Researcher: The target is a PqqD family protein from Salinibacter, with this sequence: MQGDVSQAPIAPMHSYRPRSQVVSTTIEEDESVLLHLEAQQYYSLNETGHRIWQLLARGRAPGAIAAVLAEEWAISEAGALRHVRSFLQELDEADLIEEMSGEEMSGDKTV

The starting binder is a nanobody, numbered sequentially along its chain: QLQLVESGGGLVQAGGSMRLSCAASRNVDIHSYGWHRQAPGKQRELVAKISKFYTRYADSVKGRFTISRDNTKNTVYLQMNSLKVEDTAVYYCAATLRLDRPKYWGQGTQVTVSS

Here is the predicted structure of the unmutated complex.
Amino acid sequence: MQGDVSQAPIAPMHSYRPRSQVVSTTIEEDESVLLHLEAQQYYSLNETGHRIWQLLARGRAPGAIAAVLAEEWAISEAGALRHVRSFLQELDEADLIEEMSGEEMSGDKTV
Amino acid sequence: QLQLVESGGGLVQAGGSMRLSCAASRNVDIHSYGWHRQAPGKQRELVAKISKFYTRYADSVKGRFTISRDNTKNTVYLQMNSLKVEDTAVYYCAATLRLDRPKYWGQGTQVTVSS
């Protein structure tokens, strides 16, 4: 497990948020570009990535995101959760998101 | 046990185009593909990546190279346009089935861009 992956797997009930140095821009209502200002790297999110990013930015935990996607895409919640966790793990490895503390979780309301 | 077979490399004049292909040996659900390259005397570097959620390119190839995938053929492509001599390298295909597992690598294909 060491060396090439993040040390902390994405937990379904924890909260994560975009890092402050990440700028996002929506394209054509269903895609996004993320720019990491310090690393000067950009990521072109497809419709799936865009939707997950939207829900994350509104303060939804991975399990809650998975429930929304399961309904919207007519797939199992377990399958949706696997997709959500995989994407968030990629975002974490790219330094695009951060885990929120317990105090922040209690005060961070959905949009 | 997953094997990756690159094809499409060779010699091309600067300003020309070339398409690399990489076929996976099994019909499995692949999370992401990447193209990496290693020029003489340099470390291997990511050229382009395509996952289920996003694409990403190295700055040096942005606007000139396009990565794409065909999941029905378990194949990833790299379309390389406006080639420059500095694009000369061995190009390696990589695939990740799951993010918590090591990547699978192809054996590489030589791309040589002549001036």

Modeller: All structures and outcomes here are computed predictions, with no binding measurements behind them.

Researcher: What does valine in place of Phe53, in the binder's CDR2 loop, do?

Modeller: It makes a poorer predicted binder. Phe53 forms a backbone-to-backbone hydrogen bond with target Asn46 and nestles against the target's Thr48, Gly49, Ile52, His83, Ser86 and Phe87. Valine is probably too short to fill that space between helices, though the variant has no reliable pose to inspect. The starting design remains the parent.

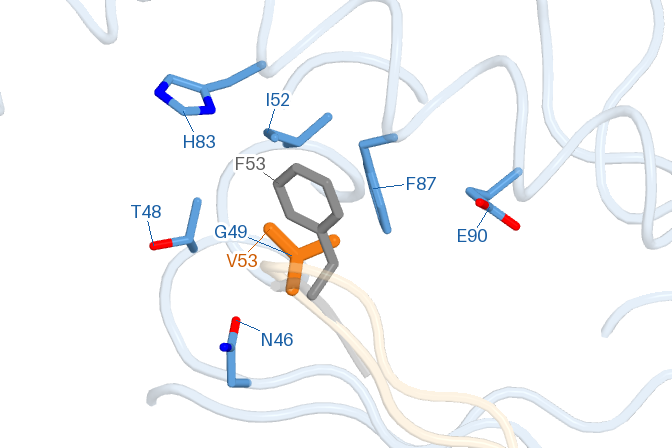
Valine (new side chain, orange) in place of Phe53 (old side chain, gray), with target residues in blue, including Asn46, His83 and Phe87. These views use one predicted model apiece and draw its polar contacts as dashes; the discussion ignores those that don't recur across predictions.

Researcher: And isoleucine in place of Phe53, with asparagine in place of Tyr54?

Modeller: That is also a poorer predicted binder. The parent's Tyr54 lies against target Tyr43, Leu45 and Glu90, and hydrogen-bonds to that glutamate. Removing neighbouring aromatic rings plausibly costs packing, but the new contacts are uncertain and the replacements' effects cannot be separated.

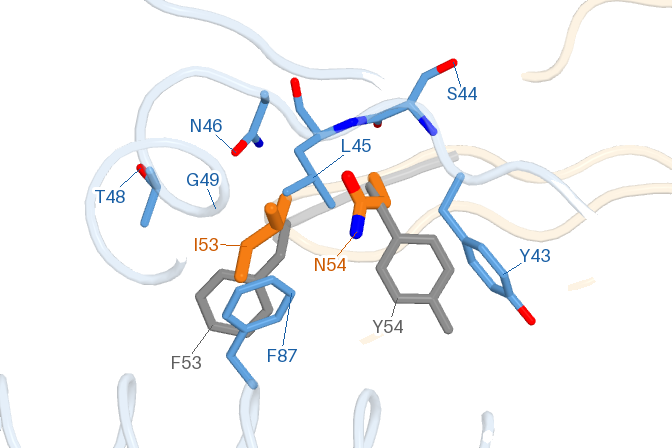
Isoleucine in place of Phe53 and asparagine in place of Tyr54, overlaid on the parent's pose near target Tyr43, Leu45 and Phe87.

Researcher: What about valine in place of Phe53 together with asparagine in place of Thr55?

Modeller: Again the result is a poorer predicted binder. The binder's Thr55 pairs its backbone with that of Ser44, on a target strand. The variant cannot be placed reliably, so whether the pairing survives is unknown. Valine already hurts alone, and asparagine does not rescue it.

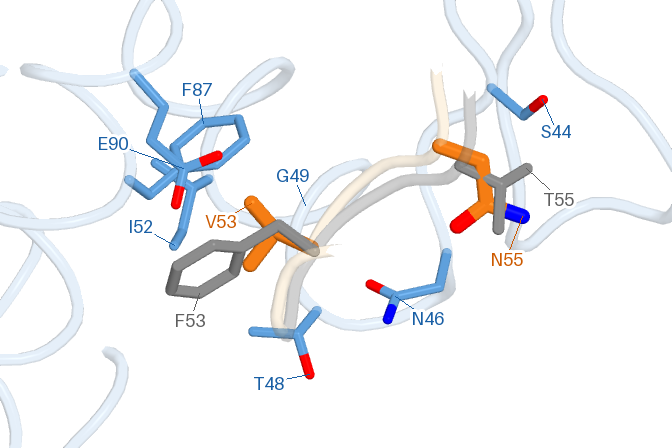
Valine in place of Phe53 and asparagine in place of Thr55, near target Ser44, Asn46 and Phe87.

Researcher: How does serine in place of Arg56, further along CDR2, fare?

Modeller: It gives a better predicted binder, which becomes the parent. Serine rests against target Tyr43, as arginine does. New backbone hydrogen bonds join binder Tyr57 to target Tyr42 and binder Asp59 to target Gln40, against which Asp59 also packs. The smaller side chain may let the binder settle along the target strand and extend the pairing.

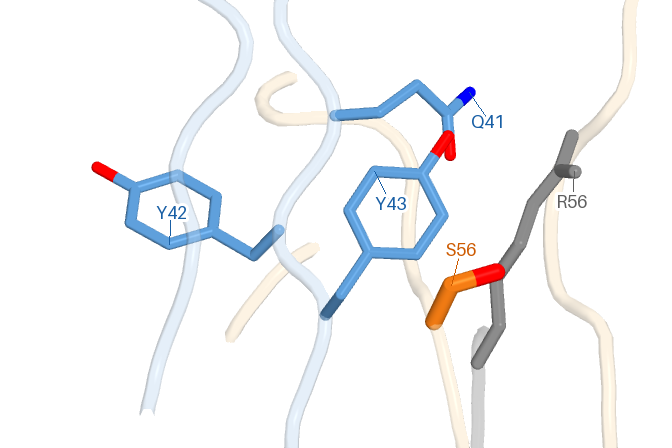
Serine in place of Arg56, beside target Gln41, Tyr42 and Tyr43.

Researcher: On that parent, what comes of arginine in place of Tyr54?

Modeller: A much poorer predicted binder. The tyrosine sits against target Tyr43, Leu45 and Glu90. Arginine could in principle pair with the glutamate, but no dependable pose emerges. A flexible, charged chain seems a bad substitute for a ring beside the target's tyrosine and leucine.

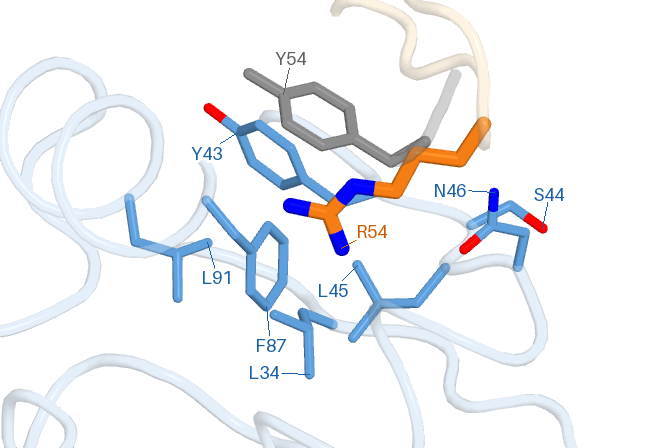
Arginine in place of Tyr54, overlaid on the parent's pose near target Tyr43, Leu45 and Phe87.

Researcher: And glutamine in place of Tyr54?

Modeller: This too is a much poorer predicted binder, with its contacts unresolved. Glutamine is neutral and can hydrogen-bond, so charge alone cannot explain both results. The likelier common cause is losing the broad ring against target Tyr43 and Leu45.

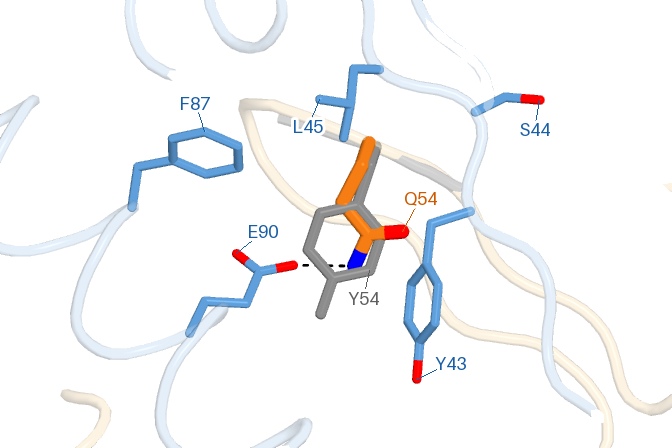
Glutamine in place of Tyr54, near target Tyr43, Leu45 and Glu90.

Researcher: What happens with glycine in place of Ser56?

Modeller: The variant is a poorer predicted binder, so serine stays. Where serine packs against target Tyr43, glycine only grazes it and Tyr42. Binder Lys49 switches its salt bridge from target Glu90 to Glu93, and binder Tyr54 gains contact with target Phe87. Glycine may offer too little surface and too much backbone freedom.

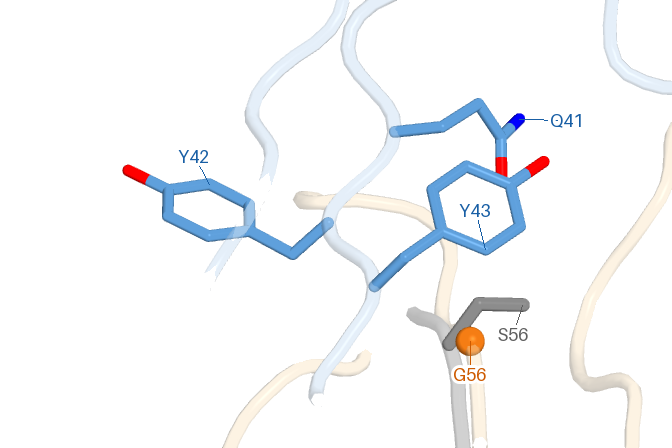
Glycine in place of Ser56, beside target Gln41, Tyr42 and Tyr43.

Researcher: What about isoleucine in place of Ser51, also in CDR2?

Modeller: That makes a far poorer predicted binder. The parent's Ser51 hydrogen-bonds to Glu90, on a target helix. Isoleucine has no hydroxyl to offer and may crowd the site, although the variant's position is too uncertain to show this.

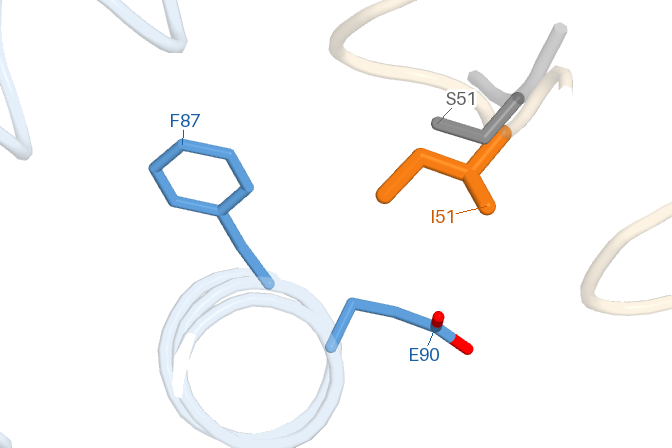
Isoleucine in place of Ser51, near target Phe87 and Glu90.

Researcher: Suppose a step puts histidine in place of Ser32, in CDR1, and isoleucine in place of Ser56.

Modeller: The pair yields a much poorer predicted binder. In the parent, Ser32 just brushes target Glu90, while Ser56 lies against target Tyr43. Both replacements add bulk where room may be limited, but there is no trustworthy pose, and neither can be singled out.

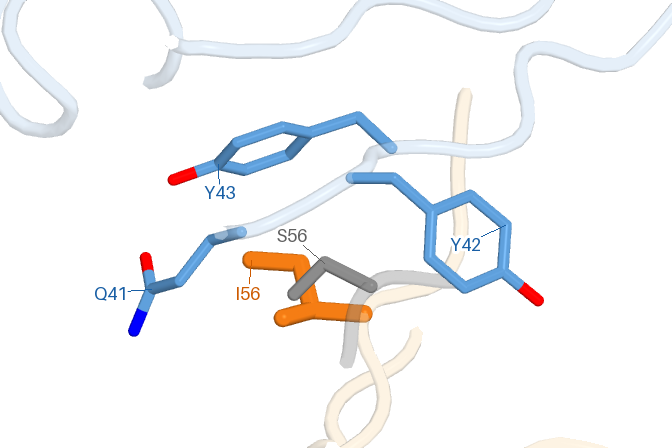
Isoleucine in place of Ser56, beside target Gln41, Tyr42 and Tyr43.

Researcher: And isoleucine in place of Ser51 with threonine in place of Ser56?

Modeller: It is a far poorer predicted binder. The hydroxyl that bonds to target Glu90 is gone, and the fate of the packing against target Tyr43 is unclear. Since isoleucine alone causes a large setback, this step says little about threonine.

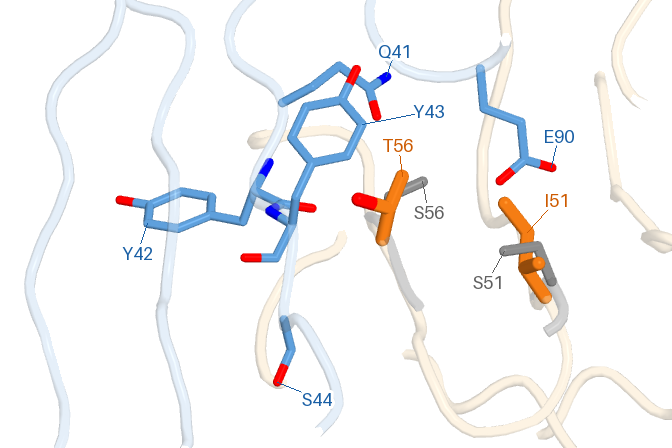
Threonine in place of Ser56 and isoleucine in place of Ser51, overlaid on the parent's pose near target Tyr43 and Glu90.

Researcher: What does tyrosine in place of Phe53 do?

Modeller: It produces a better predicted binder and is carried forward with Ser56. Tyrosine keeps the backbone bond to target Asn46 and the packing against target Thr48, His83, Ser86 and Phe87, while adding hydrogen bonds to the side chain and backbone of His83. Binder Tyr54 also picks up target Phe87. The ring appears to preserve the fit while its hydroxyl finds polar partners.

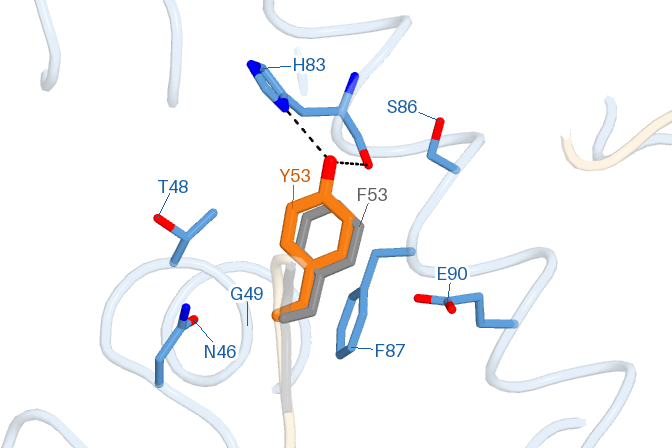
Tyrosine in place of Phe53, among target Asn46, Thr48, His83, Ser86 and Phe87.

Researcher: How about aspartate in place of the neighbouring Lys52?

Modeller: That is a poorer predicted binder. The backbone hydrogen bond to target Asn46 persists, but binder Asp59 loses its hydrogen bond to target Tyr42, and Leu99 in CDR3 comes away from target Ser86 and Glu90. Reversing the charge may shift how the binder sits, though the local contact does not explain why.

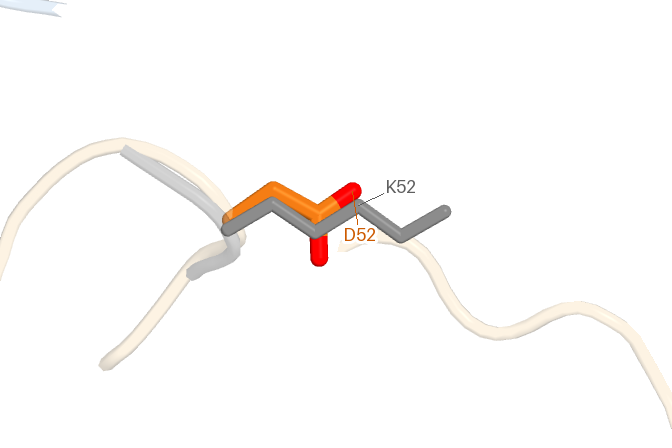
Aspartate in place of Lys52, with no target residue near enough to be drawn.

Researcher: And arginine in place of Ser51?

Modeller: A much poorer predicted binder results. Serine's hydrogen bond to target Glu90 might conceivably become a salt bridge, but no convincing pose supports that. As with isoleucine, the larger side chain may simply not fit.

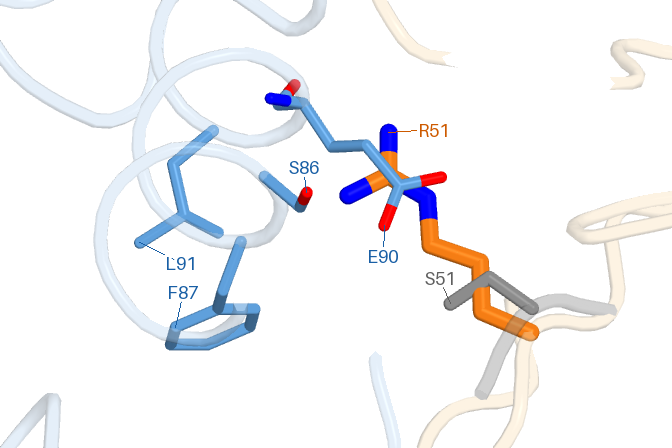
Arginine in place of Ser51, overlaid on the parent's pose near target Ser86, Phe87 and Glu90.

Researcher: What follows from proline in place of Tyr53 and phenylalanine in place of Tyr54?

Modeller: Together they make a far poorer predicted binder, with no settled pose. Proline removes the ring that reaches target His83 and Phe87, and its constrained backbone, lacking an amide hydrogen, could disturb pairing with target Asn46. Phenylalanine retains a ring that might still meet target Tyr43 and Leu45, but its own effect is not isolated.

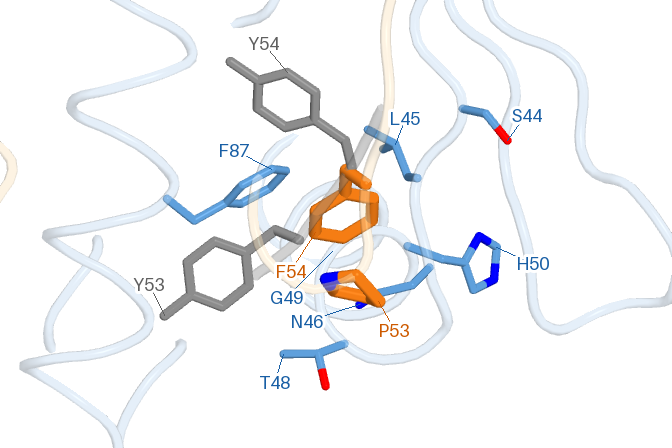
Proline in place of Tyr53 and phenylalanine in place of Tyr54, overlaid on the parent's pose near target Leu45, Asn46 and Phe87.

Researcher: In CDR1, what about arginine in place of His31?

Modeller: It is a comparable predicted binder, and the parent stays. Histidine touches and hydrogen-bonds to target Glu90, whereas arginine bonds to the backbone of target Ser86. Binder Asp59 loses its hydrogen bond to target Tyr42, binder Leu99 its contact with target Glu90, and binder Lys103 its salt bridge with target Asp4. The new bond may offset these losses, or they may matter little.

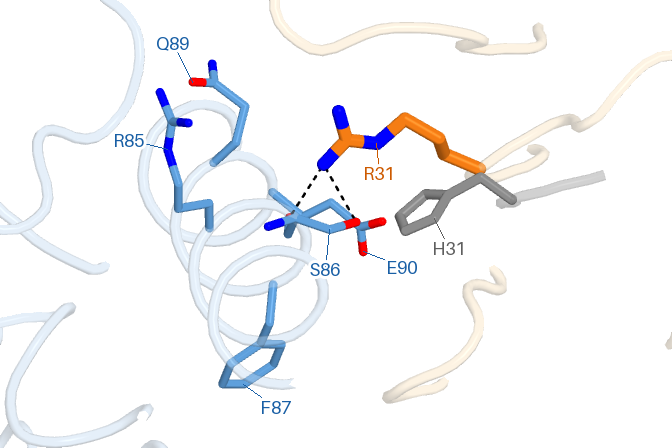
Arginine in place of His31, near target Ser86, Gln89 and Glu90.

Researcher: How does asparagine in place of Tyr53 turn out?

Modeller: It gives a much poorer predicted binder. Its contacts cannot be assigned, but asparagine is probably too short and polar to replace a ring spanning target Thr48, His83, Ser86 and Phe87. Hydrogen-bonding ability alone seems insufficient here.

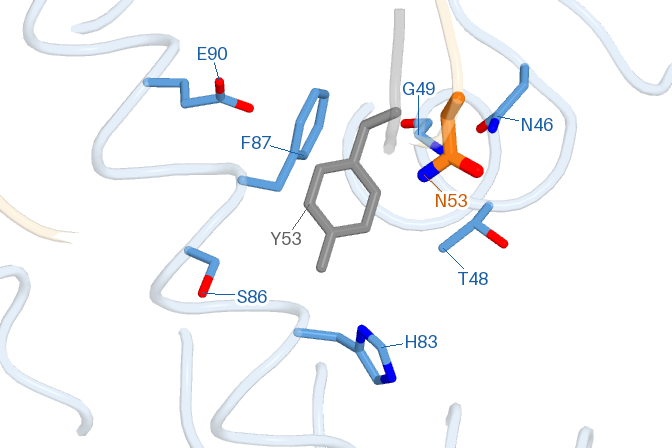
Asparagine in place of Tyr53, overlaid on the parent's pose near target Thr48, His83 and Phe87.

Researcher: And lysine in place of Ser51?

Modeller: That is a far poorer predicted binder. Serine's bond to target Glu90 is removed, and no reliable arrangement takes its place. With isoleucine, arginine and lysine all faring badly, the position seems to need a small side chain, even beside a negative charge.

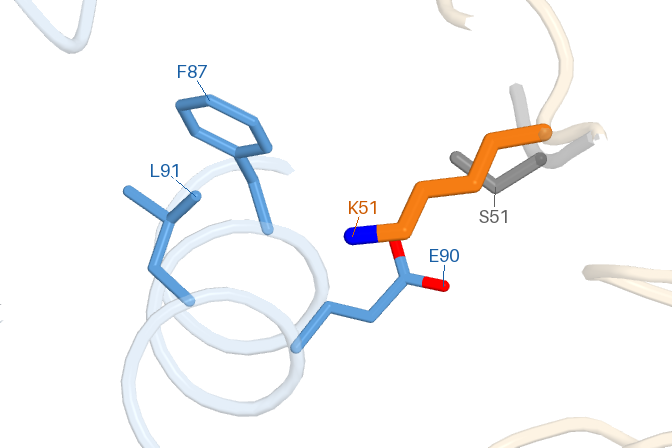
Lysine in place of Ser51, overlaid on the parent's pose near target Phe87, Glu90 and Leu91.

Researcher: What about tryptophan in place of Tyr33, in CDR1, with valine in place of Leu97, in CDR3?

Modeller: The combination is a better predicted binder and becomes the parent. Neither position touches the target consistently, before or after, and binder Lys103 loses its salt bridge with target Asp4, so the contacts do not explain the gain. An effect on loop shape is possible, but neither replacement can be credited alone.

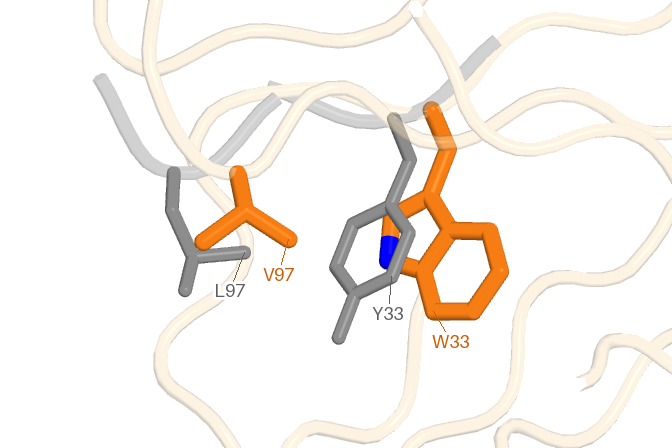
Tryptophan in place of Tyr33 and valine in place of Leu97, with no target residue near enough to be drawn.

Researcher: Where does that leave the design?

Modeller: This parent is the best overall, carrying Trp33, Tyr53, Ser56 and Val97. It is a far better predicted binder than the start, with moderate confidence in its modelled interface. Its sequence is: QLQLVESGGGLVQAGGSMRLSCAASRNVDIHSWGWHRQAPGKQRELVAKISKYYTSYADSVKGRFTISRDNTKNTVYLQMNSLKVEDTAVYYCAATVRLDRPKYWGQGTQVTVSS

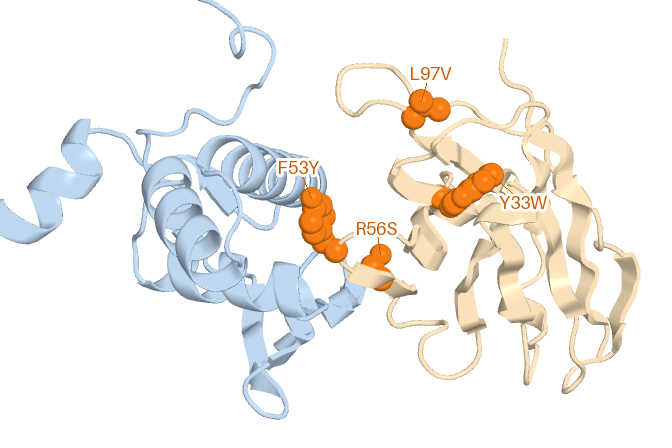
The whole final complex, with the target pale blue, the binder pale orange and side chains that differ from the start as orange spheres.

Researcher: What does this target want from a binder?

Modeller: The predictions favor a CDR2 that runs along the target strand and sets aromatic rings against the nearby helices. Binder Tyr53, Thr55, Tyr57 and framework Asp59 pair through their backbones with target Asn46, Ser44, Tyr42 and Gln40, respectively. Binder position 53 does best with tyrosine, which combines packing with hydrogen bonding to target His83, and position 54 favors its tyrosine against target Tyr43, Leu45, Phe87 and Glu90.

Small serines suit the flanking positions: binder Ser51 bonds to target Glu90, and binder Ser56 meets target Tyr43, outperforming both arginine and glycine. Further out, binder Leu99 rests against target Ser86 and Gln89, and binder Lys103 pairs with target Glu93. Binder position 31 accepts histidine or arginine, while Trp33 and Val97 are favored as a pair.

The predictions argue against bulk at binder position 51, aspartate at 52, and giving up either ring at 53 or 54, even for a side chain that promises a hydrogen bond or salt bridge.